A nanobody against a clostridial RelE/ParE family toxin

The starting design is a 119-residue nanobody that sits against a largely helical surface of the target, a Clostridium type II toxin of the RelE/ParE family, or possibly one domain of it.

Target: MQNTITYSPHYNKKINKIFDDLECISTARMARFLKSYINAIETITIYANSSSNPNEKRLQMLNYKFKFFDEYVLIYRISNSNIIKMRDIYSQNENYQEYI

Starting nanobody: QVQLVESGGGLVQPGGSLRLSCAASGSTSGISPMGWYRQAPGEQRESVASMLASGEIIYADSVKGRFTISRDNAKNTVALQMNSLKPEDTAVYYCHASTFSGVQLTQYWGQGTQVTVSS

In silico complex, binder last:
Amino acid sequence: MQNTITYSPHYNKKINKIFDDLECISTARMARFLKSYINAIETITIYANSSSNPNEKRLQMLNYKFKFFDEYVLIYRISNSNIIKMRDIYSQNENYQEYI
Amino acid sequence: QVQLVESGGGLVQPGGSLRLSCAASGSTSGISPMGWYRQAPGEQRESVASMLASGEIIYADSVKGRFTISRDNAKNTVALQMNSLKPEDTAVYYCHASTFSGVQLTQYWGQGTQVTVSS
């Protein structure tokens, strides 16, 4: 019935660490991150299928999507029942497609 | 913790207008996006209009120019003015709201209000 976002324990651990680390750097940096993150999550809930597709065919067949925000990329998949499953987050400077 | 109550649905002829309203109550501090979704029989629920935390407004392509979303932050209400209604707009319309605490998201849905556009 509802469009739902679920979060893996791995995702939760990583996003909280990024948030905590940025808070230690500066209030301004944390605020920019948070504003961008909120916008990304809101956009995913509205336009789940509009995000970038991975290059690898295996990930495409599993319906993985990449959402870029700030200096990071969110990795999620969409299940057959329109459940949005947040899987991972990486810096855009990493070879993130090789780690999945 | 947040309750959403819709009102304003009903039966209207093609070309007519309706105004939907949604009131949020409970722990409404920090409600960021509010908006409207709809679901026709046998279809998946789709976004109709949303007002994001930034103030940005997003409409579904099928309703642009016909529907207008507005929000009264002091009263935590959101309204959807629906003009030039078509039979394709027939659906249950749901109010939706989200809250963020840091990076944690919680979503809330109303019970829905029926809109029927028929001659």

Numbering runs sequentially along each chain, with no antibody scheme. All structures and outcomes here come from computation, not from measured affinities.

The binder's CDR1 and CDR2 gather around target Glu42, which hydrogen-bonds to Ser32 and the Ala53 backbone and lies against Pro33 and Leu52. Binder Ser50 meets target Ile46, and binder Ile58 meets Ile46 and Tyr47. CDR3 supplies hydrophobic contacts: Phe100 with target Ile38 and Ile41, Val103 with Ile15, Phe19 and Tyr37, and Leu105 with Ile5 and Ile41. The framework reaches target Met1 and Asn82. Each mutant carries swaps in the binder and is compared with the template, the best design so far.

1. Gly102 to Arg is probably a neutral change for predicted binding. The glycine only grazes target Phe19 and Leu34, whereas arginine lies against Phe19 and forms salt bridges with Asp20 and Glu23. Exposed charge pairs may gain little over being in water. The template stays.

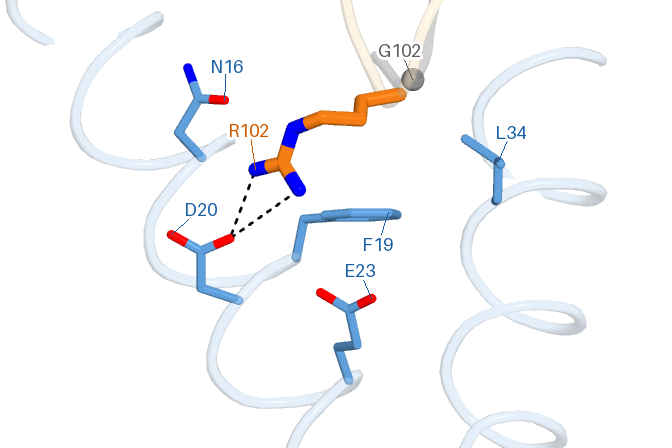
Gly102 to Arg near target Phe19, Asp20 and Glu23, with the old side chain gray, the new one orange and target residues blue. Dashes in these pictures mark polar contacts in a single prediction; a bond that most other predictions lack is treated as absent in the text.

2. Swapped into the template together, Ile58 to Leu, Ser98 to Thr and Gln104 to Tyr severely impair predicted binding. Ile58 had touched target Ile46 and Tyr47, Gln104 had brushed Asn16, and Ser98 had no steady partner. The mutant cannot be placed reliably, so no one swap can be blamed.

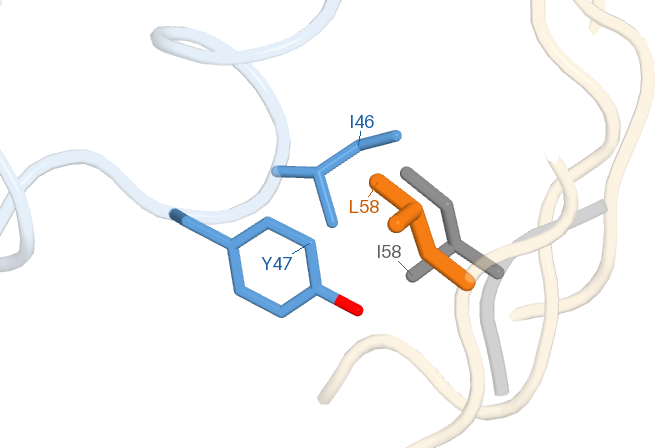
Ile58 to Leu, with target Ile46 and Tyr47.

3. Binding-wise, the mutant combining Pro33 to Val, Tyr59 to Ser and Phe100 to Tyr is predicted to be impaired. Pro33 had met target Glu42, Phe100 had met Ile38 and Ile41, and Tyr59 had no regular contact. A hydroxyl might sit badly among those isoleucines, but with three swaps and an uncertain pose, that is conjecture.

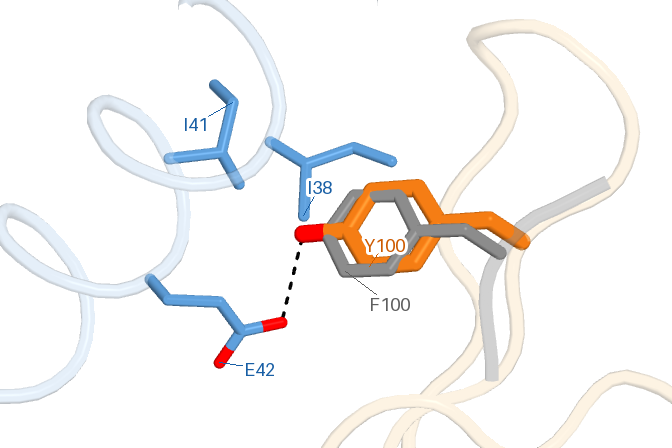
Phe100 to Tyr, with target Ile38, Ile41 and Glu42.

4. Introduced alone, Ser98 to Thr weakens modelled binding. The serine has no steady partner on the target and the mutant's placement is uncertain, so contacts do not explain the cost of one extra methyl group.

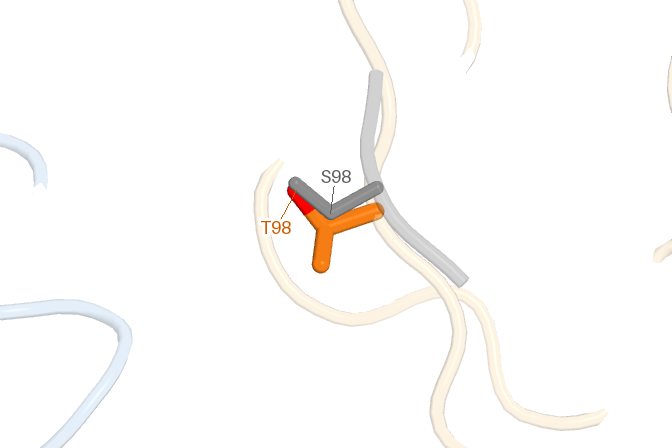
Ser98 to Thr, with no target residue near enough to draw.

5. Ser32 to Asp, Phe100 to Ile and Leu105 to Asp give what is expected to be a much worse binder, with no dependable pose. Asp32 puts a negative charge where serine hydrogen-bonded to target Glu42, Ile100 removes the ring from Ile38 and Ile41, and Asp105 brings charge to Ile5 and Ile41. Any of these could be responsible.

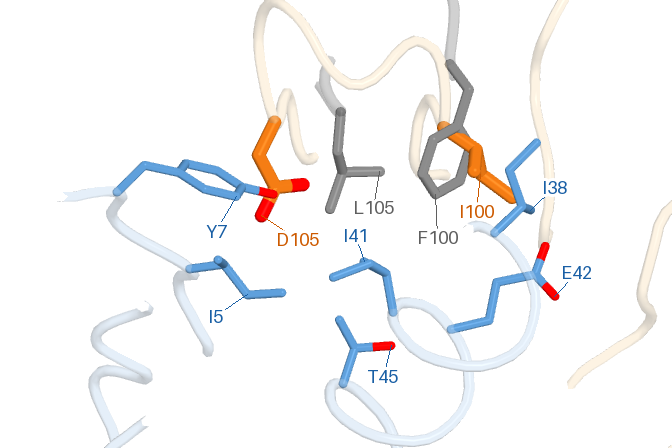
Leu105 to Asp and Phe100 to Ile laid onto the template's pose, with target Ile5, Ile38 and Ile41.

6. Tyr59 to Phe does not alter predicted binding. The tyrosine makes no consistent contact and phenylalanine only skims target Tyr47, suggesting that the hydroxyl is dispensable. The swap is not kept.

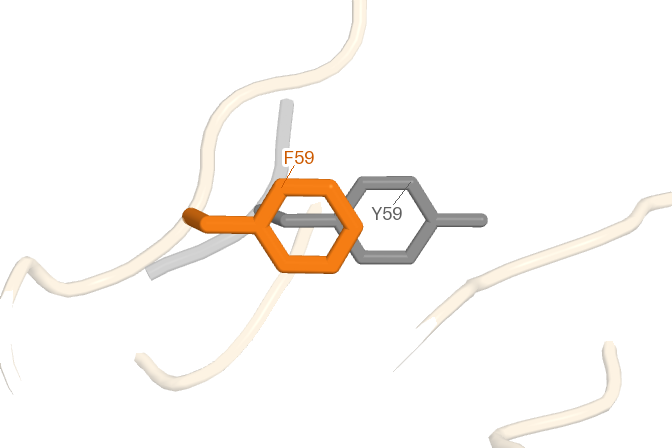
Tyr59 to Phe, with no target residue within drawing range.

7. The Leu52 to Phe mutant is impaired in predicted binding. Leucine rests against target Glu42, and a rigid ring may fit poorly there, though the new pose is too uncertain to tell.

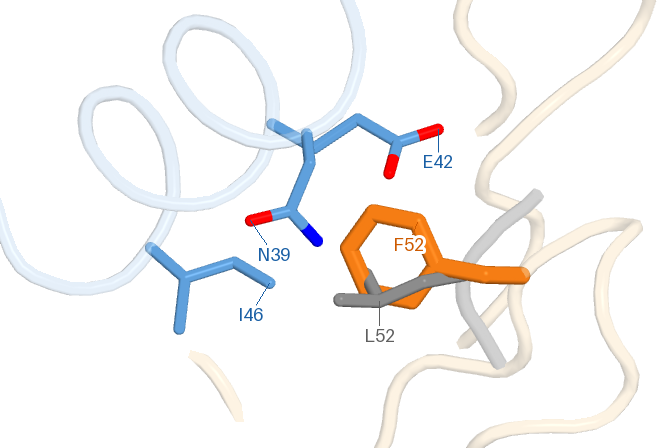
Leu52 to Phe laid onto the template's pose, with target Asn39, Glu42 and Ile46.

8. Ser50 to Pro reduces modelled binding and leaves the placement unresolved. Serine had touched target Ile46. Proline restricts the backbone and lacks an amide hydrogen, so it may distort the base of CDR2.

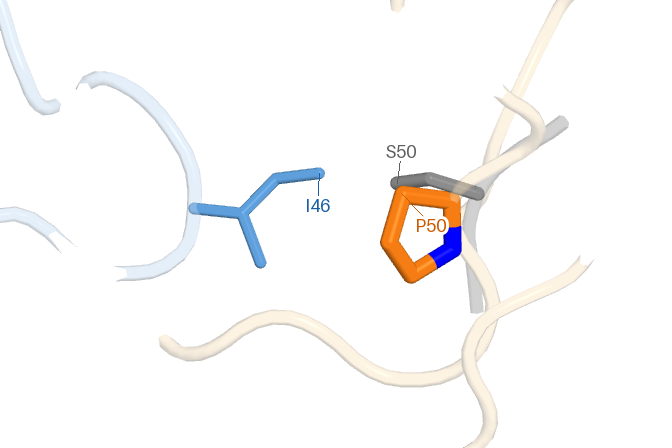
Ser50 to Pro, with target Ile46.

9. Leu52 to Val probably makes a worse binder, again without a reliable model of the complex. With both a larger and a smaller hydrophobic residue losing, leucine's particular shape seems to matter beside target Glu42.

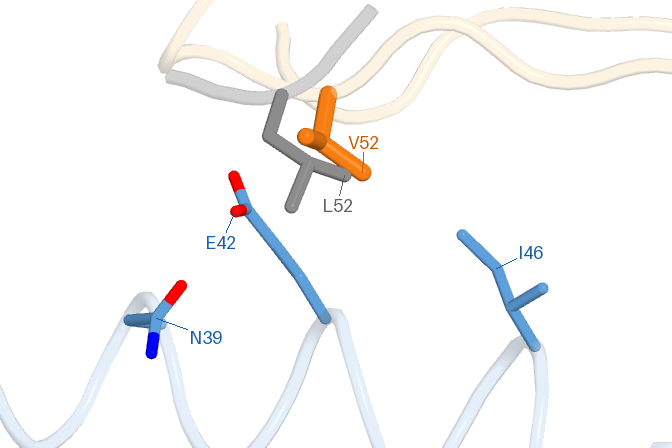
Leu52 to Val, with target Asn39, Glu42 and Ile46.

10. Swapped into the template, Glu56 to Leu sharply lowers predicted binding. The glutamate has no steady target contact and the mutant has no trustworthy pose, so the structures leave this loss unexplained.

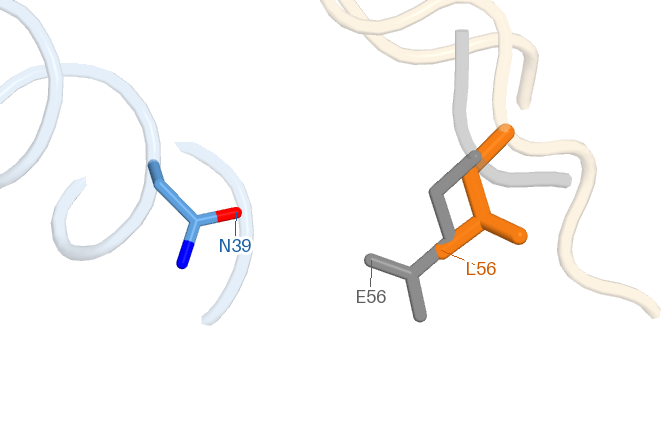
Glu56 to Leu, with target Asn39.

11. Binding-wise, the Pro33 to Ser mutant is predicted to be greatly improved. Proline only leaned against target Glu42; serine keeps that contact and adds a hydrogen bond through its backbone. The likely reason is that serine has the amide hydrogen proline lacks, giving the carboxylate another donor. Binder Arg45 also gains a backbone-to-backbone hydrogen bond with target Gln2. This mutant becomes the template.

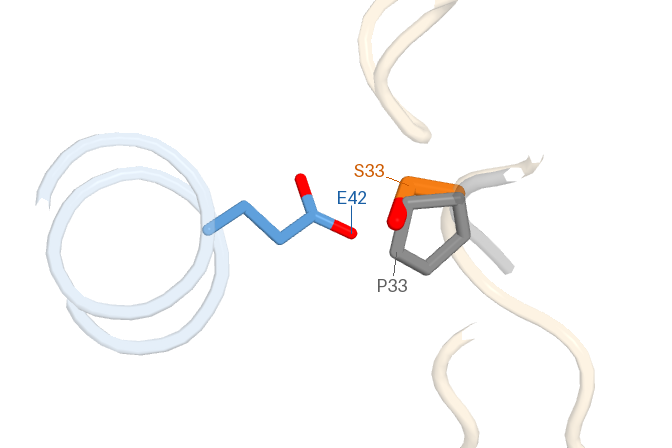
Pro33 to Ser, with target Glu42.

12. Together, Ile58 to Leu, Val103 to Ala and Gln107 to Val badly weaken modelled binding. The pose shifts: residue 58 leaves target Ile46 and Tyr47 for Lys35, and Val107 meets Glu42 and Thr45, where glutamine had grazed Asn3 and Thr45. Ala103 stays by target Ile15 and Phe19, adding Asn16 and a backbone hydrogen bond to Tyr37. Binder Ser32 and Ser33 lose their bonds to Glu42, which plausibly explains the drop, though no single swap can be singled out.

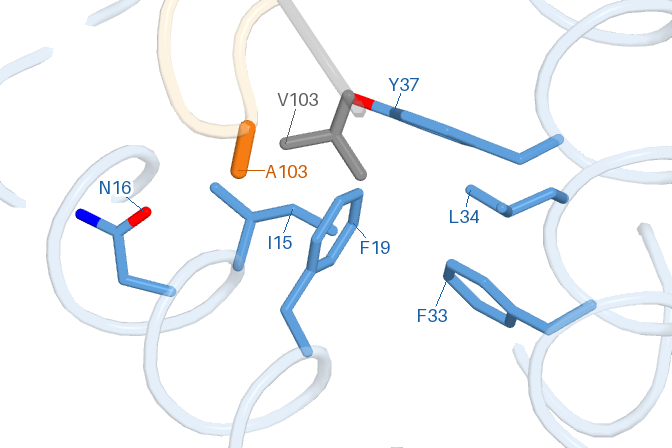
Val103 to Ala, with target Ile15, Asn16, Phe19 and Tyr37.

13. Ser98 to Thr, now alongside Ser33, is probably neutral for predicted binding. Either residue just brushes target Glu42. The same swap hurt earlier, so the Ser33 template appears more tolerant. It stays unchanged.

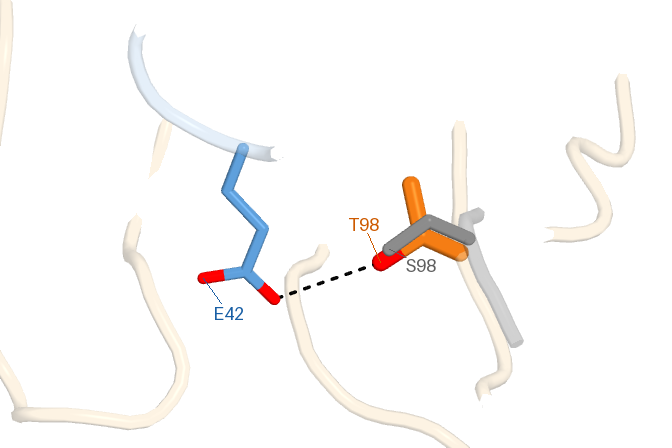
Ser98 to Thr, with target Glu42.

14. Val103 to Ile leaves modelled binding about where it was. Both side chains nestle against target Ile15, Phe19 and Tyr37, so this patch seems to accept an extra carbon without rewarding it. Valine stays.

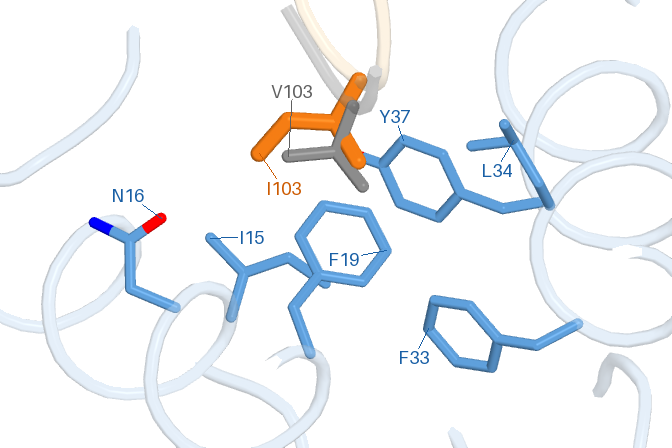
Val103 to Ile, with target Ile15, Phe19 and Tyr37.

15. With Ile58 to Leu, Ser98 to Thr and Gln104 to Tyr on the Ser33 template, predicted binding is improved. Where glutamine only brushed target Asn16, Tyr104 lies against Tyr7 and Asn12 and hydrogen-bonds to Asn12. Leu58 keeps target Tyr47 but not Ile46, and Thr98 still grazes Glu42. New hydrogen bonds join binder Glu56 to target Asn39, the Tyr59 backbone to Tyr47, and the Val103 backbone to Tyr37, although Val103 leaves Phe19. The tyrosine is a tempting explanation, but the swaps come as a set. That set lost heavily with Pro33, so its benefit evidently depends on residue 33. All three are carried forward.

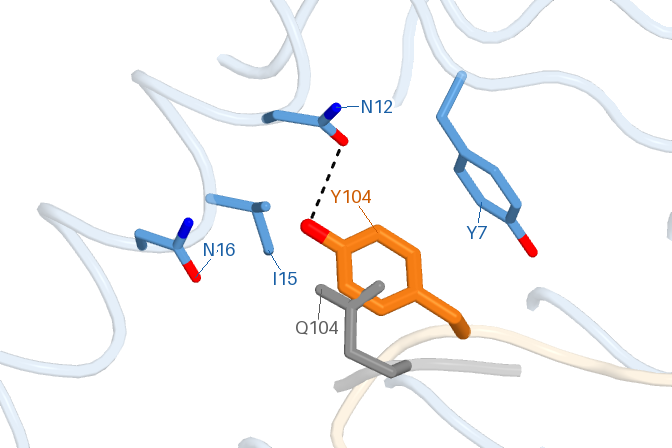
Gln104 to Tyr, with target Tyr7, Asn12, Ile15 and Asn16.

16. Introduced into this template, Leu105 to Thr greatly impairs predicted binding. Leucine contacts target Ile41 and hydrogen-bonds to Tyr7 through its backbone; threonine hardly reaches either. The bonds from binder Glu56 to target Asn39 and Val103 to Tyr37 also go. A shorter, more polar side chain probably fails to seat this stretch of CDR3.

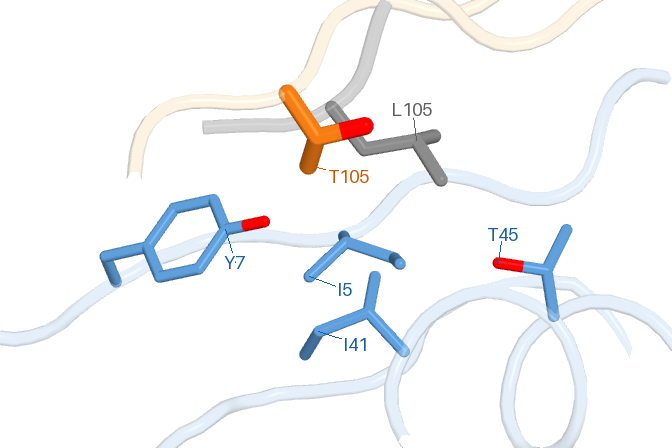
Leu105 to Thr, with target Ile5, Tyr7, Ile41 and Thr45.

17. Tyr104 to Leu yields a far worse binder by prediction. Leucine holds none of the tyrosine's contacts with target Tyr7 and Asn12, and binder Glu56, Val103 and Leu105 lose their hydrogen bonds to the target. Hydrophobicity alone seems insufficient; the ring, its hydroxyl or both appear to matter.

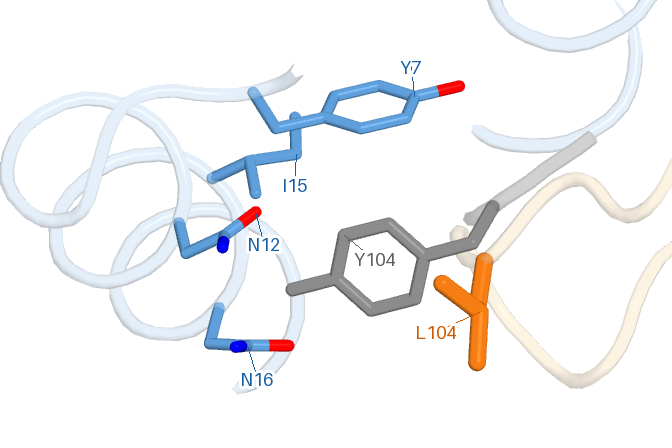
Tyr104 to Leu, with target Tyr7, Asn12, Ile15 and Asn16.

18. Gly55 to Arg makes no real difference to predicted binding. Neither residue steadily engages the target, so the added charge presumably faces solvent. The template stays.

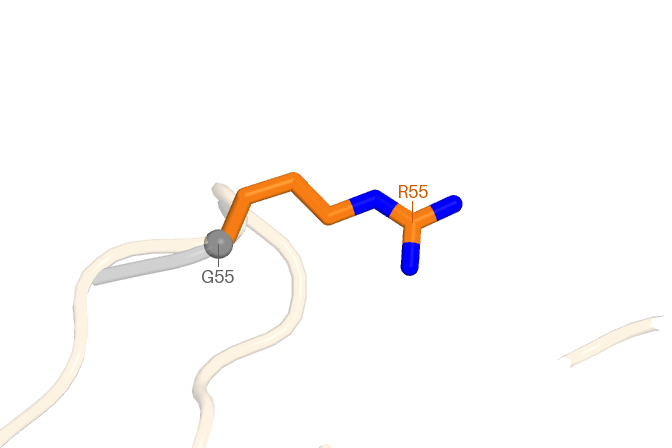
Gly55 to Arg, with no target residue close enough to show.

19. The Leu58 to Asn mutant is severely impaired in modelled binding. Asparagine still touches target Tyr47, but binder Ser33 loses Glu42 and Glu56 loses Asn39. A new hydrogen bond from Thr98 to target Glu42 does not compensate. A polar amide is probably a poorer partner for the aromatic ring, unsettling the neighboring loops.

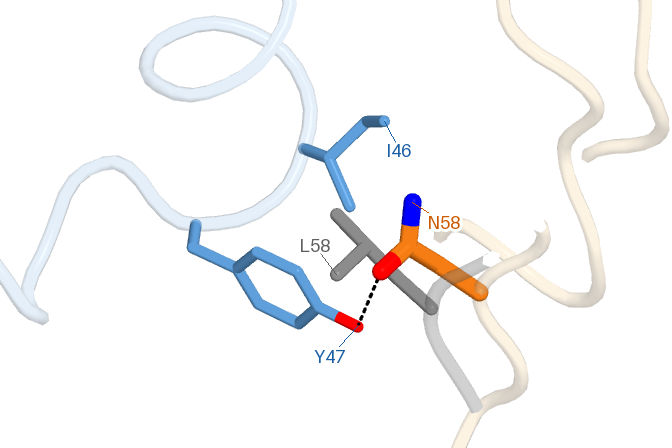
Leu58 to Asn, with target Ile46 and Tyr47.

The best design overall is mutant 15, which carries Pro33 to Ser, Ile58 to Leu, Ser98 to Thr and Gln104 to Tyr. It is predicted to bind far better than the start, with a confidently modelled interface.

Final nanobody: QVQLVESGGGLVQPGGSLRLSCAASGSTSGISSMGWYRQAPGEQRESVASMLASGEILYADSVKGRFTISRDNAKNTVALQMNSLKPEDTAVYYCHATTFSGVYLTQYWGQGTQVTVSS

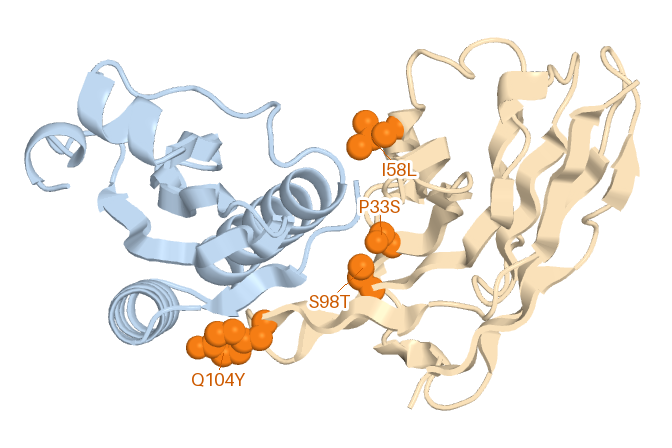
The final complex, with the target pale blue, the binder pale orange and the side chains that differ from the start as orange spheres.

The predictions favor a binder that surrounds target Glu42 with hydrogen-bond donors, here Ser32 and the backbones of Ser33 and Ala53, with Leu52 alongside. They favor a hydrophobic residue at binder position 58 against target Tyr47, and glutamate at 56 near Asn39. In CDR3, they favor tyrosine at 104 for target Tyr7 and Asn12, leucine at 105 for Ile41, and valine or isoleucine at 103 for Ile15 and Tyr37. Phe100 covers target Ile38 and Ile41, though it is never swapped alone.

They argue against proline at binder positions 33 and 50, a larger or smaller residue at 52, leucine at 56 or 104, and small polar side chains at 58 or 105. Arginine at 55 or 102 brings no predicted gain, even when it forms salt bridges. A combination that fares badly before Glu42 is well held can be worth trying again afterward.